Engineer: A phenylalanine sits beside two acidic residues on a helical surface of RepC, a replication initiation protein from Rhizobium. That is our target, and the binder is a nanobody, numbered sequentially along its chain.

Target: SLNAGDLGTACPDAMEFIGDVRSDRDLIMGVSRMRGAFGVSASGWEEATREIGALCASATLVYVVQMQTRPAPGSDPIKNAGGYFRAMVRLIKAGQVDLPREIFKMKTVHL

Starting binder: QVQLQESGGGLVQAGGSLRLSCAASGRSISSYNTGWFRQAPGKEREFVAAVSGKRGIRYNADSVKGRFTISRDNAKNTVSLQMNSLKPEDTAVYYCAAGEKSSIFVEDFDYWGQGTQVTVSS

Predicted complex (target, then binder):
């Protein structure tokens, strides 16, 4: 499962802008506050949380922001974080992206 | 406790460049999450760019990515915003802001400069 500790290791740059996160609730609230600054509309956020749950949607946006800020070696740059986020949500919903696995890959980039 | 003063604003033609500077006094700028906001006439103050105090991580709003670069000079106690490829839509009063926690939200910045006008003519 996803947790703040794994996100802190995998996505340290994005997590710094979320603030102090001591619980799943803190993560969800912090990301919800910041979604607009990353190009995610209120309706897009509501849809994402309905589709894959608030915790998973929060982790997805943290991942996308981290990838845009400091991409993994060999990855393509993210030009539109909001669009990438919506695409990721669709792929996660469809079972075509394993978000915990993608976060694990990011942990090895930042060690 | 920190005082901020912006400089470098002015009139520039579309496609041109300006560099804004924010001089801090009273405290070291490296102790703060520092950023730039802007406010166009009749609009709310909006985030432009920030550099976090803890990790020194830079973030730009989507509307200015690739065009604006924030930087911090601890020796001069300044934060600067390099603005390239300026558009008329960038016309606004630009404010330097500092807060103790890492954030990009207006309500989390406690210290504000007076603002400097940037006008981009077509």
């Amino acid at each position: 499962s996803l947790n703040a500790g794994d996100l802190g290791t995998a996505c340290p740059d994005a997590m710094e802008f979320i603030g102090d996160v001591r619980s799943d609730r803190d993560l969800i609230m912090g990301v919800s506050r910041m979604r607009g600054a990353f190009g995610v509309s209120a309706s897009g956020w509501e849809e994402a949380t309905r589709e894959i749950g608030a915790l998973c949607a929060s982790a997805t946006l943290v991942y996308v922001v981290q990838m845009q800020t400091r991409p993994a070696p060999g990855s393509d740059p993210i030009k539109n974080a909001g669009g990438y986020f919506r695409a990721m949500v669709r792929l996660i919903k469809a079972g075509q992206v394993d978000l915990p696995r993608e976060i694990f890959k990011m942990k090895t980039v930042h060690l | 406790q920190v005082q901020l003063q912006e400089s470098g604003g002015g009139l520039v033609q579309a496609g041109g460049s300006l560099r804004l500077s924010c001089a801090a006094s009273g405290r070291s700028i490296s102790s703060y999450n520092t950023g730039w906001f802007r406010q166009a006439p009749g609009k709310e103050r909006e985030f432009v760019a920030a550099v976090s105090g803890k990790r020194g991580i830079r973030y730009n709003a989507d509307s200015v990515k690739g065009r604006f670069t924030i930087s911090r000079d601890n020796a001069k106690n300044t934060v600067s915003l390099q603005m390239n490829s300026l558009k008329p839509e960038d016309t606004a009063v630009y404010y330097c802001a500092a807060g103790e926690k890492s954030s990009i939200f207006v309500e989390d910045f406690d210290y504000w400069g007076q603002g400097t006008q940037v006008t981009v003519s077509s």

Analyst: Every structure and outcome here comes from prediction, with no experimental check. The starting design has no reliable pose, so its contacts are unknown.

Engineer: With D108→N in its CDR3, how would the binder fare against the starting design?

Analyst: Likely on par. Removing that charge leaves the pose uncertain, and the start remains the running best.

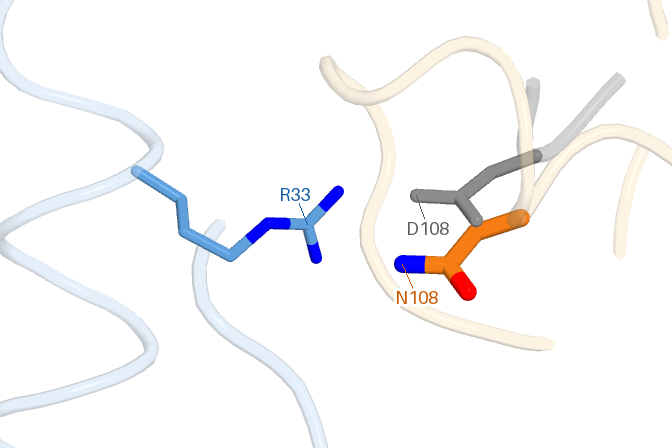
D108→N near target R33, with the old side chain gray, the new one orange and target residues blue. Each close-up shows one of several predicted models, with close polar atoms joined by dashes; the discussion ignores those that don't recur across predictions.

Engineer: If S52→Y in CDR2 and I104→D in CDR3 go in together, is the complex more or less stable?

Analyst: Less stable, by prediction. With no dependable pose, neither change can be singled out.

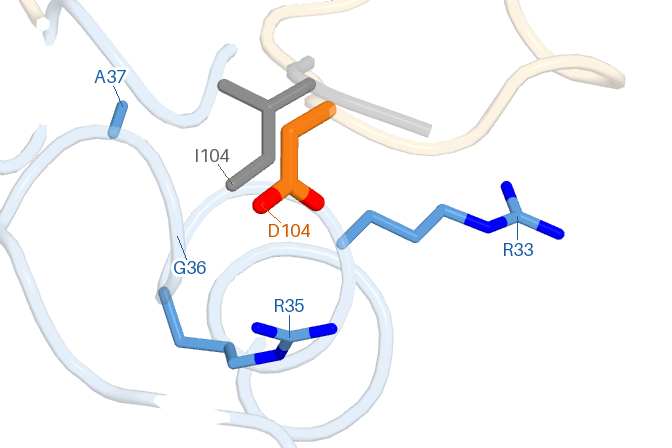
I104→D near target R33, R35, G36 and A37, with the old binder laid onto the new pose.

Engineer: Does S103→A in CDR3 outperform the running best?

Analyst: No, predicted performance is on par. Dropping the hydroxyl leaves the pose unresolved.

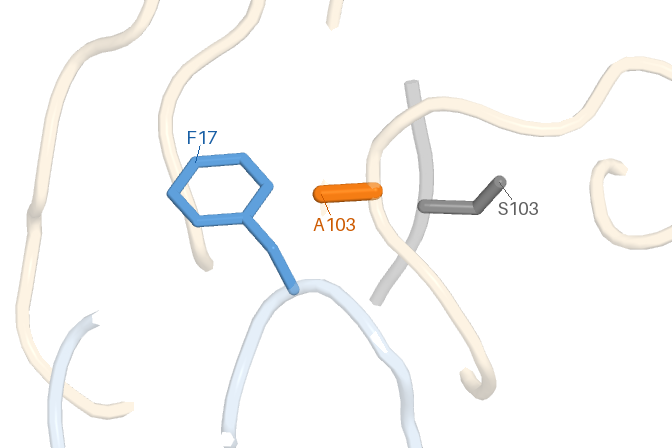
S103→A near target F17.

Engineer: Is the binder worse after I57→R in CDR2?

Analyst: Yes, it is predicted to bind worse. There are no reliable contacts to explain why.

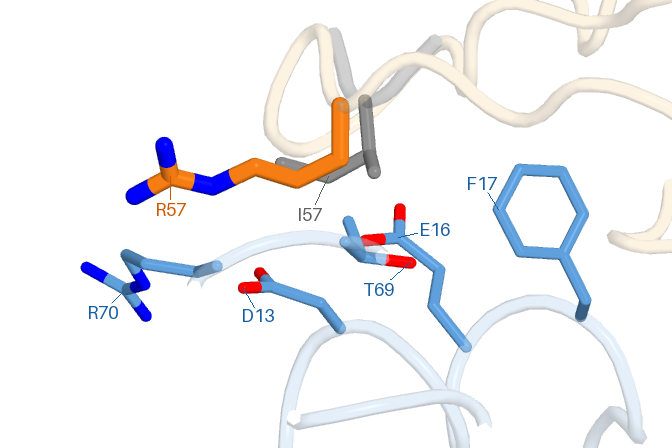
I57→R near target D13, E16, F17, T69 and R70.

Engineer: After S103→M, does it bind more or less avidly?

Analyst: Far more avidly, the prediction says. A credible pose appears, with M103 against target F17. Methionine's long, nonpolar side chain probably reaches an aromatic surface that serine and alanine are too short to cover. This becomes the running best.

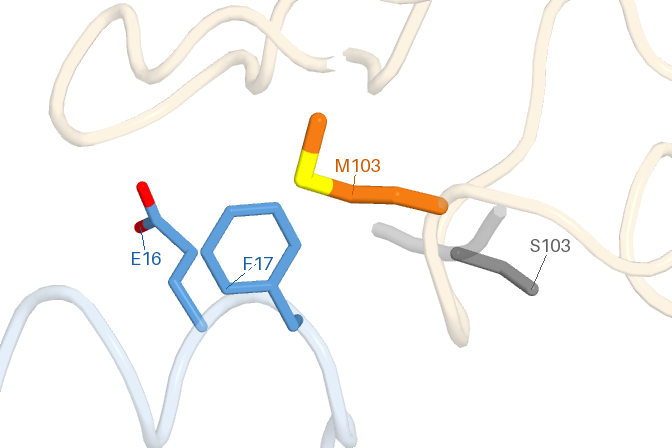
S103→M near target E16 and F17.

Engineer: G99 in CDR3 makes no lasting target contact. How would G99→S fare?

Analyst: Likely on par. Serine finds no steady partner either, so the running best stands.

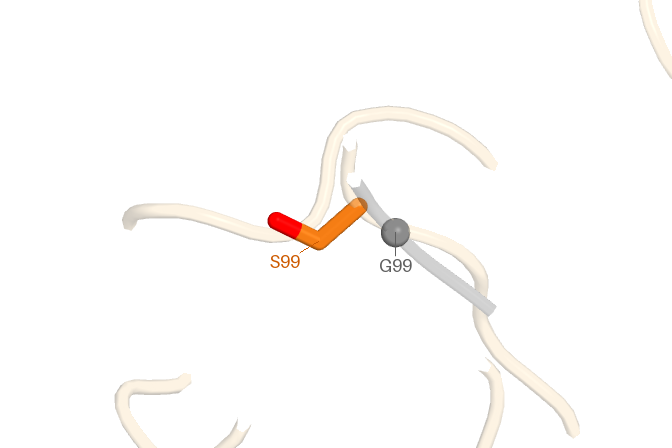
G99→S, with no target residue close enough to draw.

Engineer: R55 in CDR2 lies against target P12, D13 and E16, with a salt bridge to D13, a backbone hydrogen bond to E16 and the like charge of target R70 nearby. What does R55→N do to stability?

Analyst: The modelled complex is about equally stable. N55 hydrogen-bonds to D13 and E16, while binder K54 and M103 gain contacts with the target. These may offset the lost salt bridge. We keep arginine.

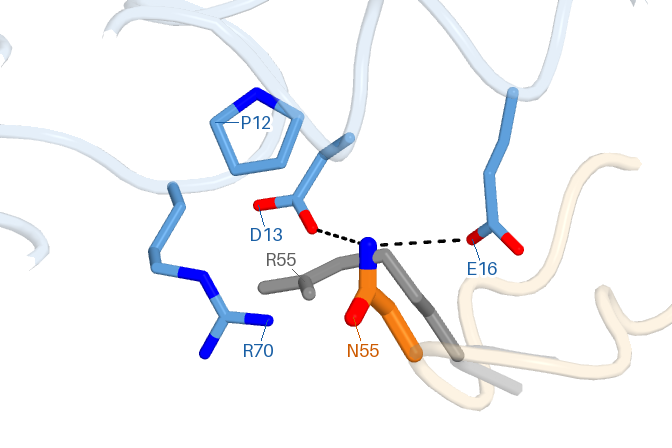
R55→N near target P12, D13, E16 and R70.

Engineer: I104 rests against target M34. Does I104→R outperform the running best?

Analyst: No, it is predicted to underperform by a wide margin. The pose becomes unreliable, perhaps because a charge suits that nonpolar surface poorly.

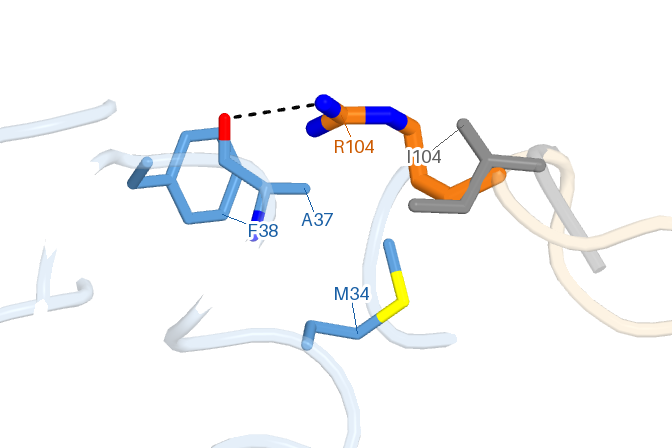
I104→R near target M34, A37 and F38.

Engineer: S52 touches and hydrogen-bonds to target E16, and D108 forms a salt bridge with target R33. Is the binder worse with S52→N and D108→Q?

Analyst: Yes, predicted binding is much worse, with no dependable pose. Both polar contacts may be disturbed, but their effects cannot be separated.

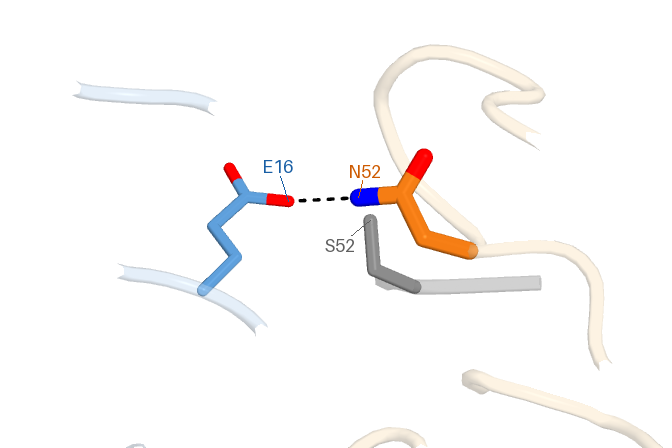
S52→N near target E16.

Engineer: I57 sits against target D13 and T69, while G99 has no steady partner. After I57→T with G99→S, is binding more or less avid?

Analyst: More avid, by prediction. T57 hydrogen-bonds to target D13 and E16 and touches F17. M103 gains contact with E16, though S52 and R55 each lose one there. Since G99→S alone made no clear difference, threonine probably drives the gain, offering a hydroxyl to the acids and a methyl to the ring. Both changes carry forward.

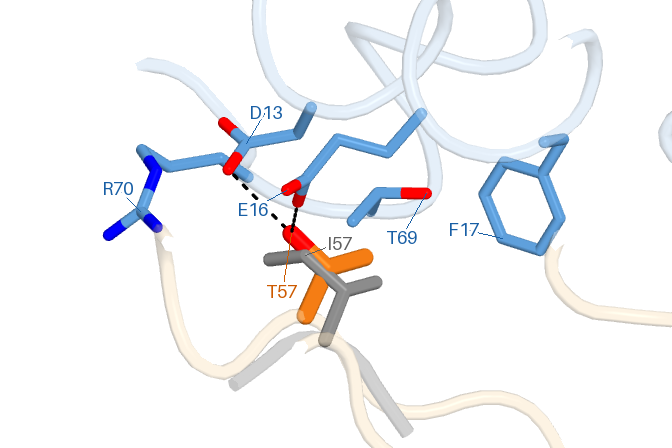
I57→T near target D13, E16, F17, T69 and R70.

Engineer: T57 has those contacts, and K101 in CDR3 only grazes target G19. How would T57→P with K101→H fare?

Analyst: Likely far worse, with no trustworthy pose. Proline cannot donate threonine's hydrogen bonds, though histidine may contribute to the loss.

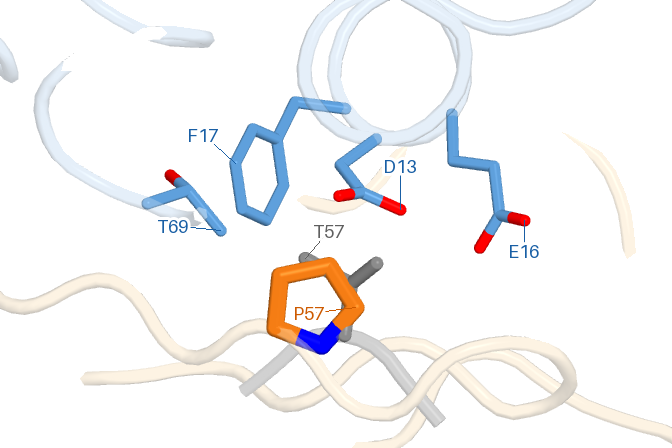
T57→P near target D13, E16, F17 and T69.

Engineer: F105 in CDR3 lies against target R33 and M34. Would F105→L make the complex more or less stable?

Analyst: Less stable, in the model. Leucine touches the same pair, but probably covers them less well than a flat ring. Other contacts shift too, and binder Y59 loses its hydrogen bond to the backbone of target A37.

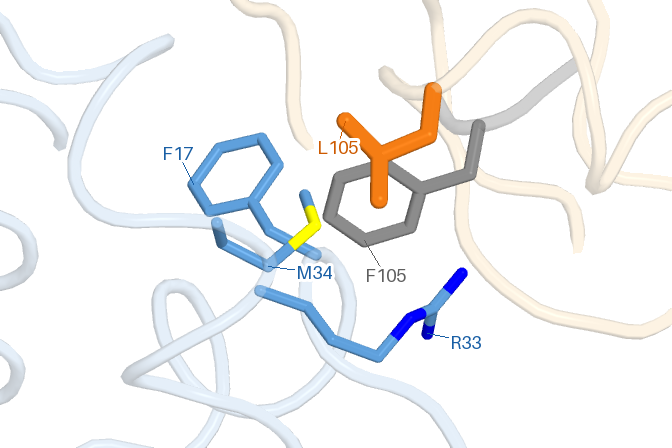
F105→L near target F17, R33 and M34.

Engineer: R55 pairs with target D13, and F105 covers target R33 and M34. Does R55→E with F105→D outperform the running best?

Analyst: No, it is expected to underperform badly, and the pose is uncertain. Glutamate could repel the target's acids and aspartate gives up the ring, but neither is tested alone.

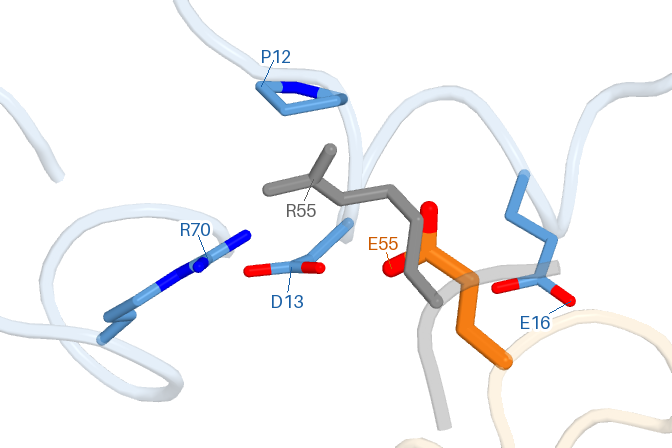
R55→E near target P12, D13, E16 and R70.

Engineer: Is the binder worse with just R55→K, at that salt bridge to target D13?

Analyst: Yes, much worse by prediction, with no reliable pose. Positive charge alone is apparently insufficient. Arginine and asparagine both have flat hydrogen-bonding groups, which may matter, but the contacts don't explain so large a drop.

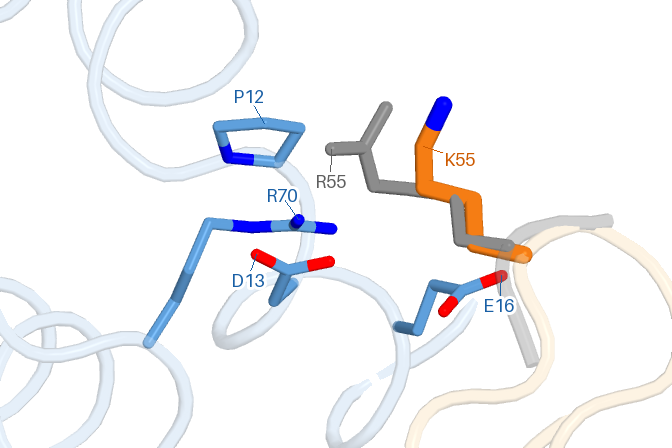
R55→K near target P12, D13, E16 and R70.

Engineer: S52 hydrogen-bonds to target E16. Y59 in CDR2 touches target F17, A37 and F38 and bonds to the A37 backbone. After S52→R with Y59→R, is binding more or less avid?

Analyst: Far less avid, the model suggests, and the pose is unresolved. Crowding at 52 or charge against the nonpolar patch at 59 could be responsible.

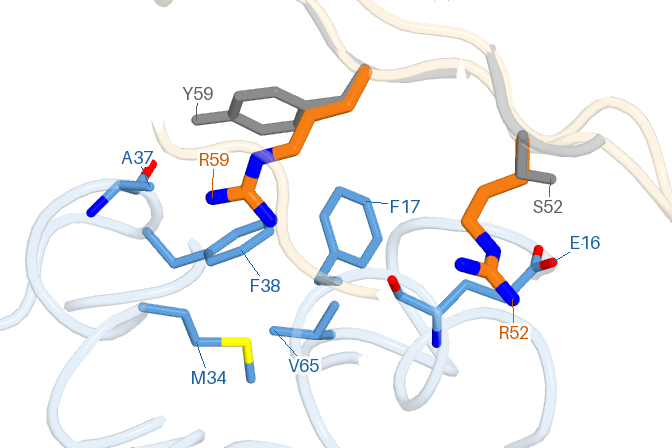
Y59→R and S52→R near target E16, F17, M34, A37, F38 and V65, with the variant laid onto the earlier design's pose.

Engineer: How would R55→Y fare, replacing arginine's contacts with target P12, D13 and E16?

Analyst: Likely worse. Tyrosine still touches P12 and E16 and makes a backbone hydrogen bond to E16, but misses D13. That may be the cost, since asparagine keeps a bond to D13 and holds level.

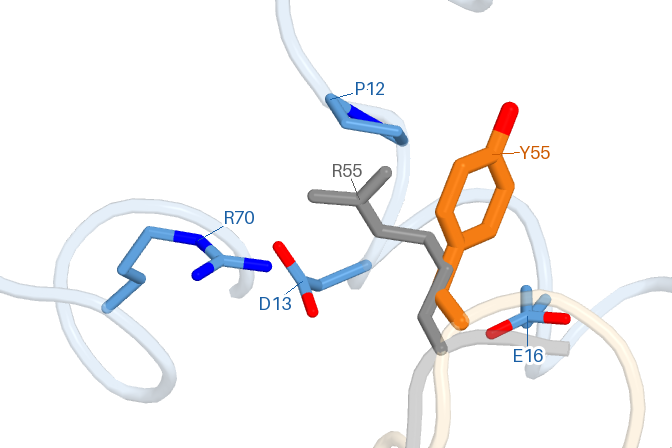
R55→Y near target P12, D13, E16 and R70.

Engineer: K101 just brushes target G19. Is the complex more or less stable with K101→T?

Analyst: About equally stable, as modelled. Threonine is just as peripheral, and lysine stays.

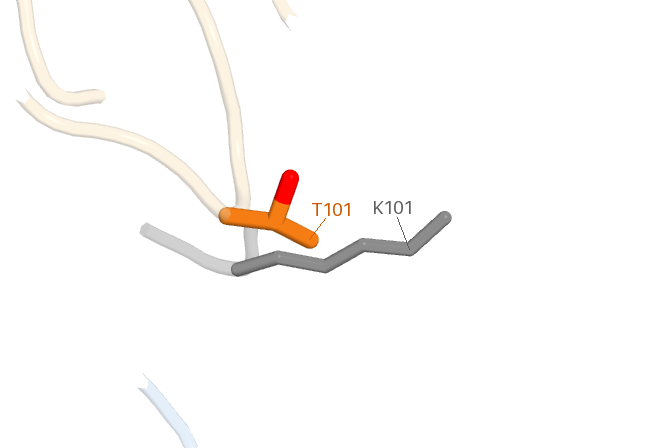
K101→T, with no target residue close enough to draw.

Engineer: Y59 spans target F17, A37 and F38. Does Y59→T outperform the running best?

Analyst: No, it is predicted to fall far short. Threonine touches only F17, and the hydrogen bond to A37 is gone. Binder R55 and I104 also lose packing contacts. Tyrosine's reach probably ties the two target helices into one binding surface.

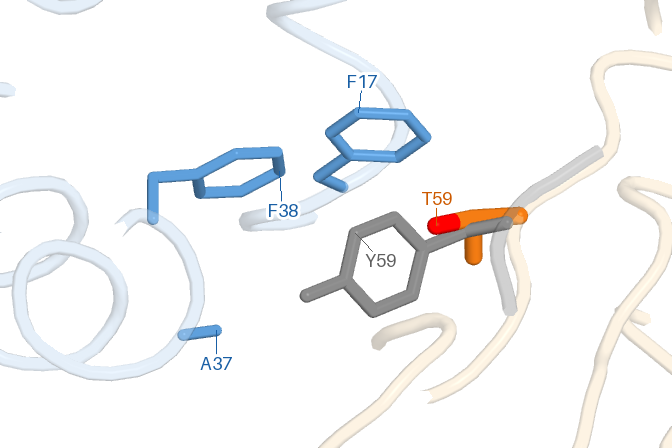
Y59→T near target F17, A37 and F38.

Engineer: I104 now rests against target F17. Is the binder worse after I104→L?

Analyst: No, it is predicted to bind better. Leucine also touches F17, and binder S52 regains its packing against target E16. The different branching may fit more comfortably, though the contacts barely distinguish the two. This change is kept.

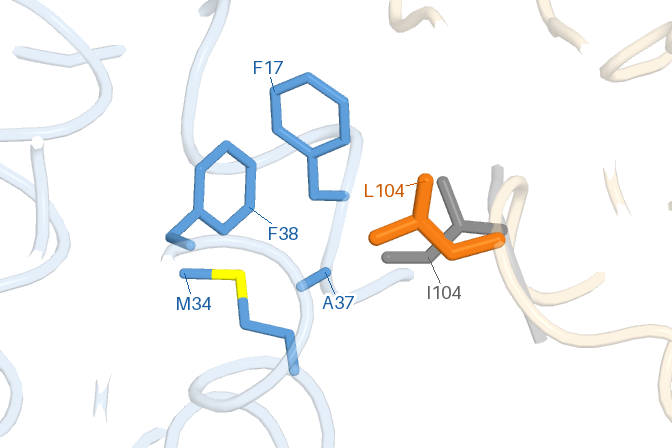
I104→L near target F17, M34, A37 and F38.

Engineer: Which design comes out best overall?

Analyst: The one carrying I57→T, G99→S, S103→M and I104→L. It has a confident modelled interface and is predicted to bind far better than the start.

Final binder: QVQLQESGGGLVQAGGSLRLSCAASGRSISSYNTGWFRQAPGKEREFVAAVSGKRGTRYNADSVKGRFTISRDNAKNTVSLQMNSLKPEDTAVYYCAASEKSMLFVEDFDYWGQGTQVTVSS

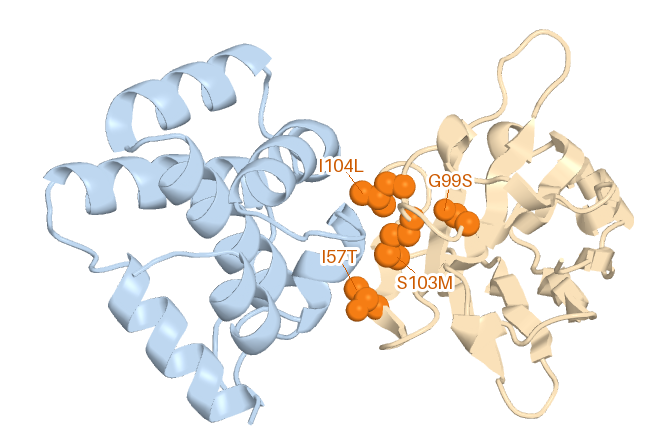
The whole final complex, with the target pale blue, the binder pale orange and side chains that differ from the start as orange spheres.

Engineer: What does this target want from a binder?

Analyst: The predictions favor nonpolar cover around target F17, from a long methionine at binder position 103, leucine at 104 and tyrosine at 59, which also reaches target A37 and F38. Target D13 and E16 suit hydrogen-bond donors: S52, T57 and arginine or asparagine at 55. At target R33, the model places the binder's F105 ring alongside salt bridges from E107 and D108, though the value of those bridges is not isolated. Binder positions 99 and 101 appear to matter little.

The predictions argue against smaller side chains at 59, 103 and 105, arginine at 57 or 104, and lysine or tyrosine at 55. Even beside the target's acids, shape and hydrogen bonding seem to count for more than simply supplying a positive charge.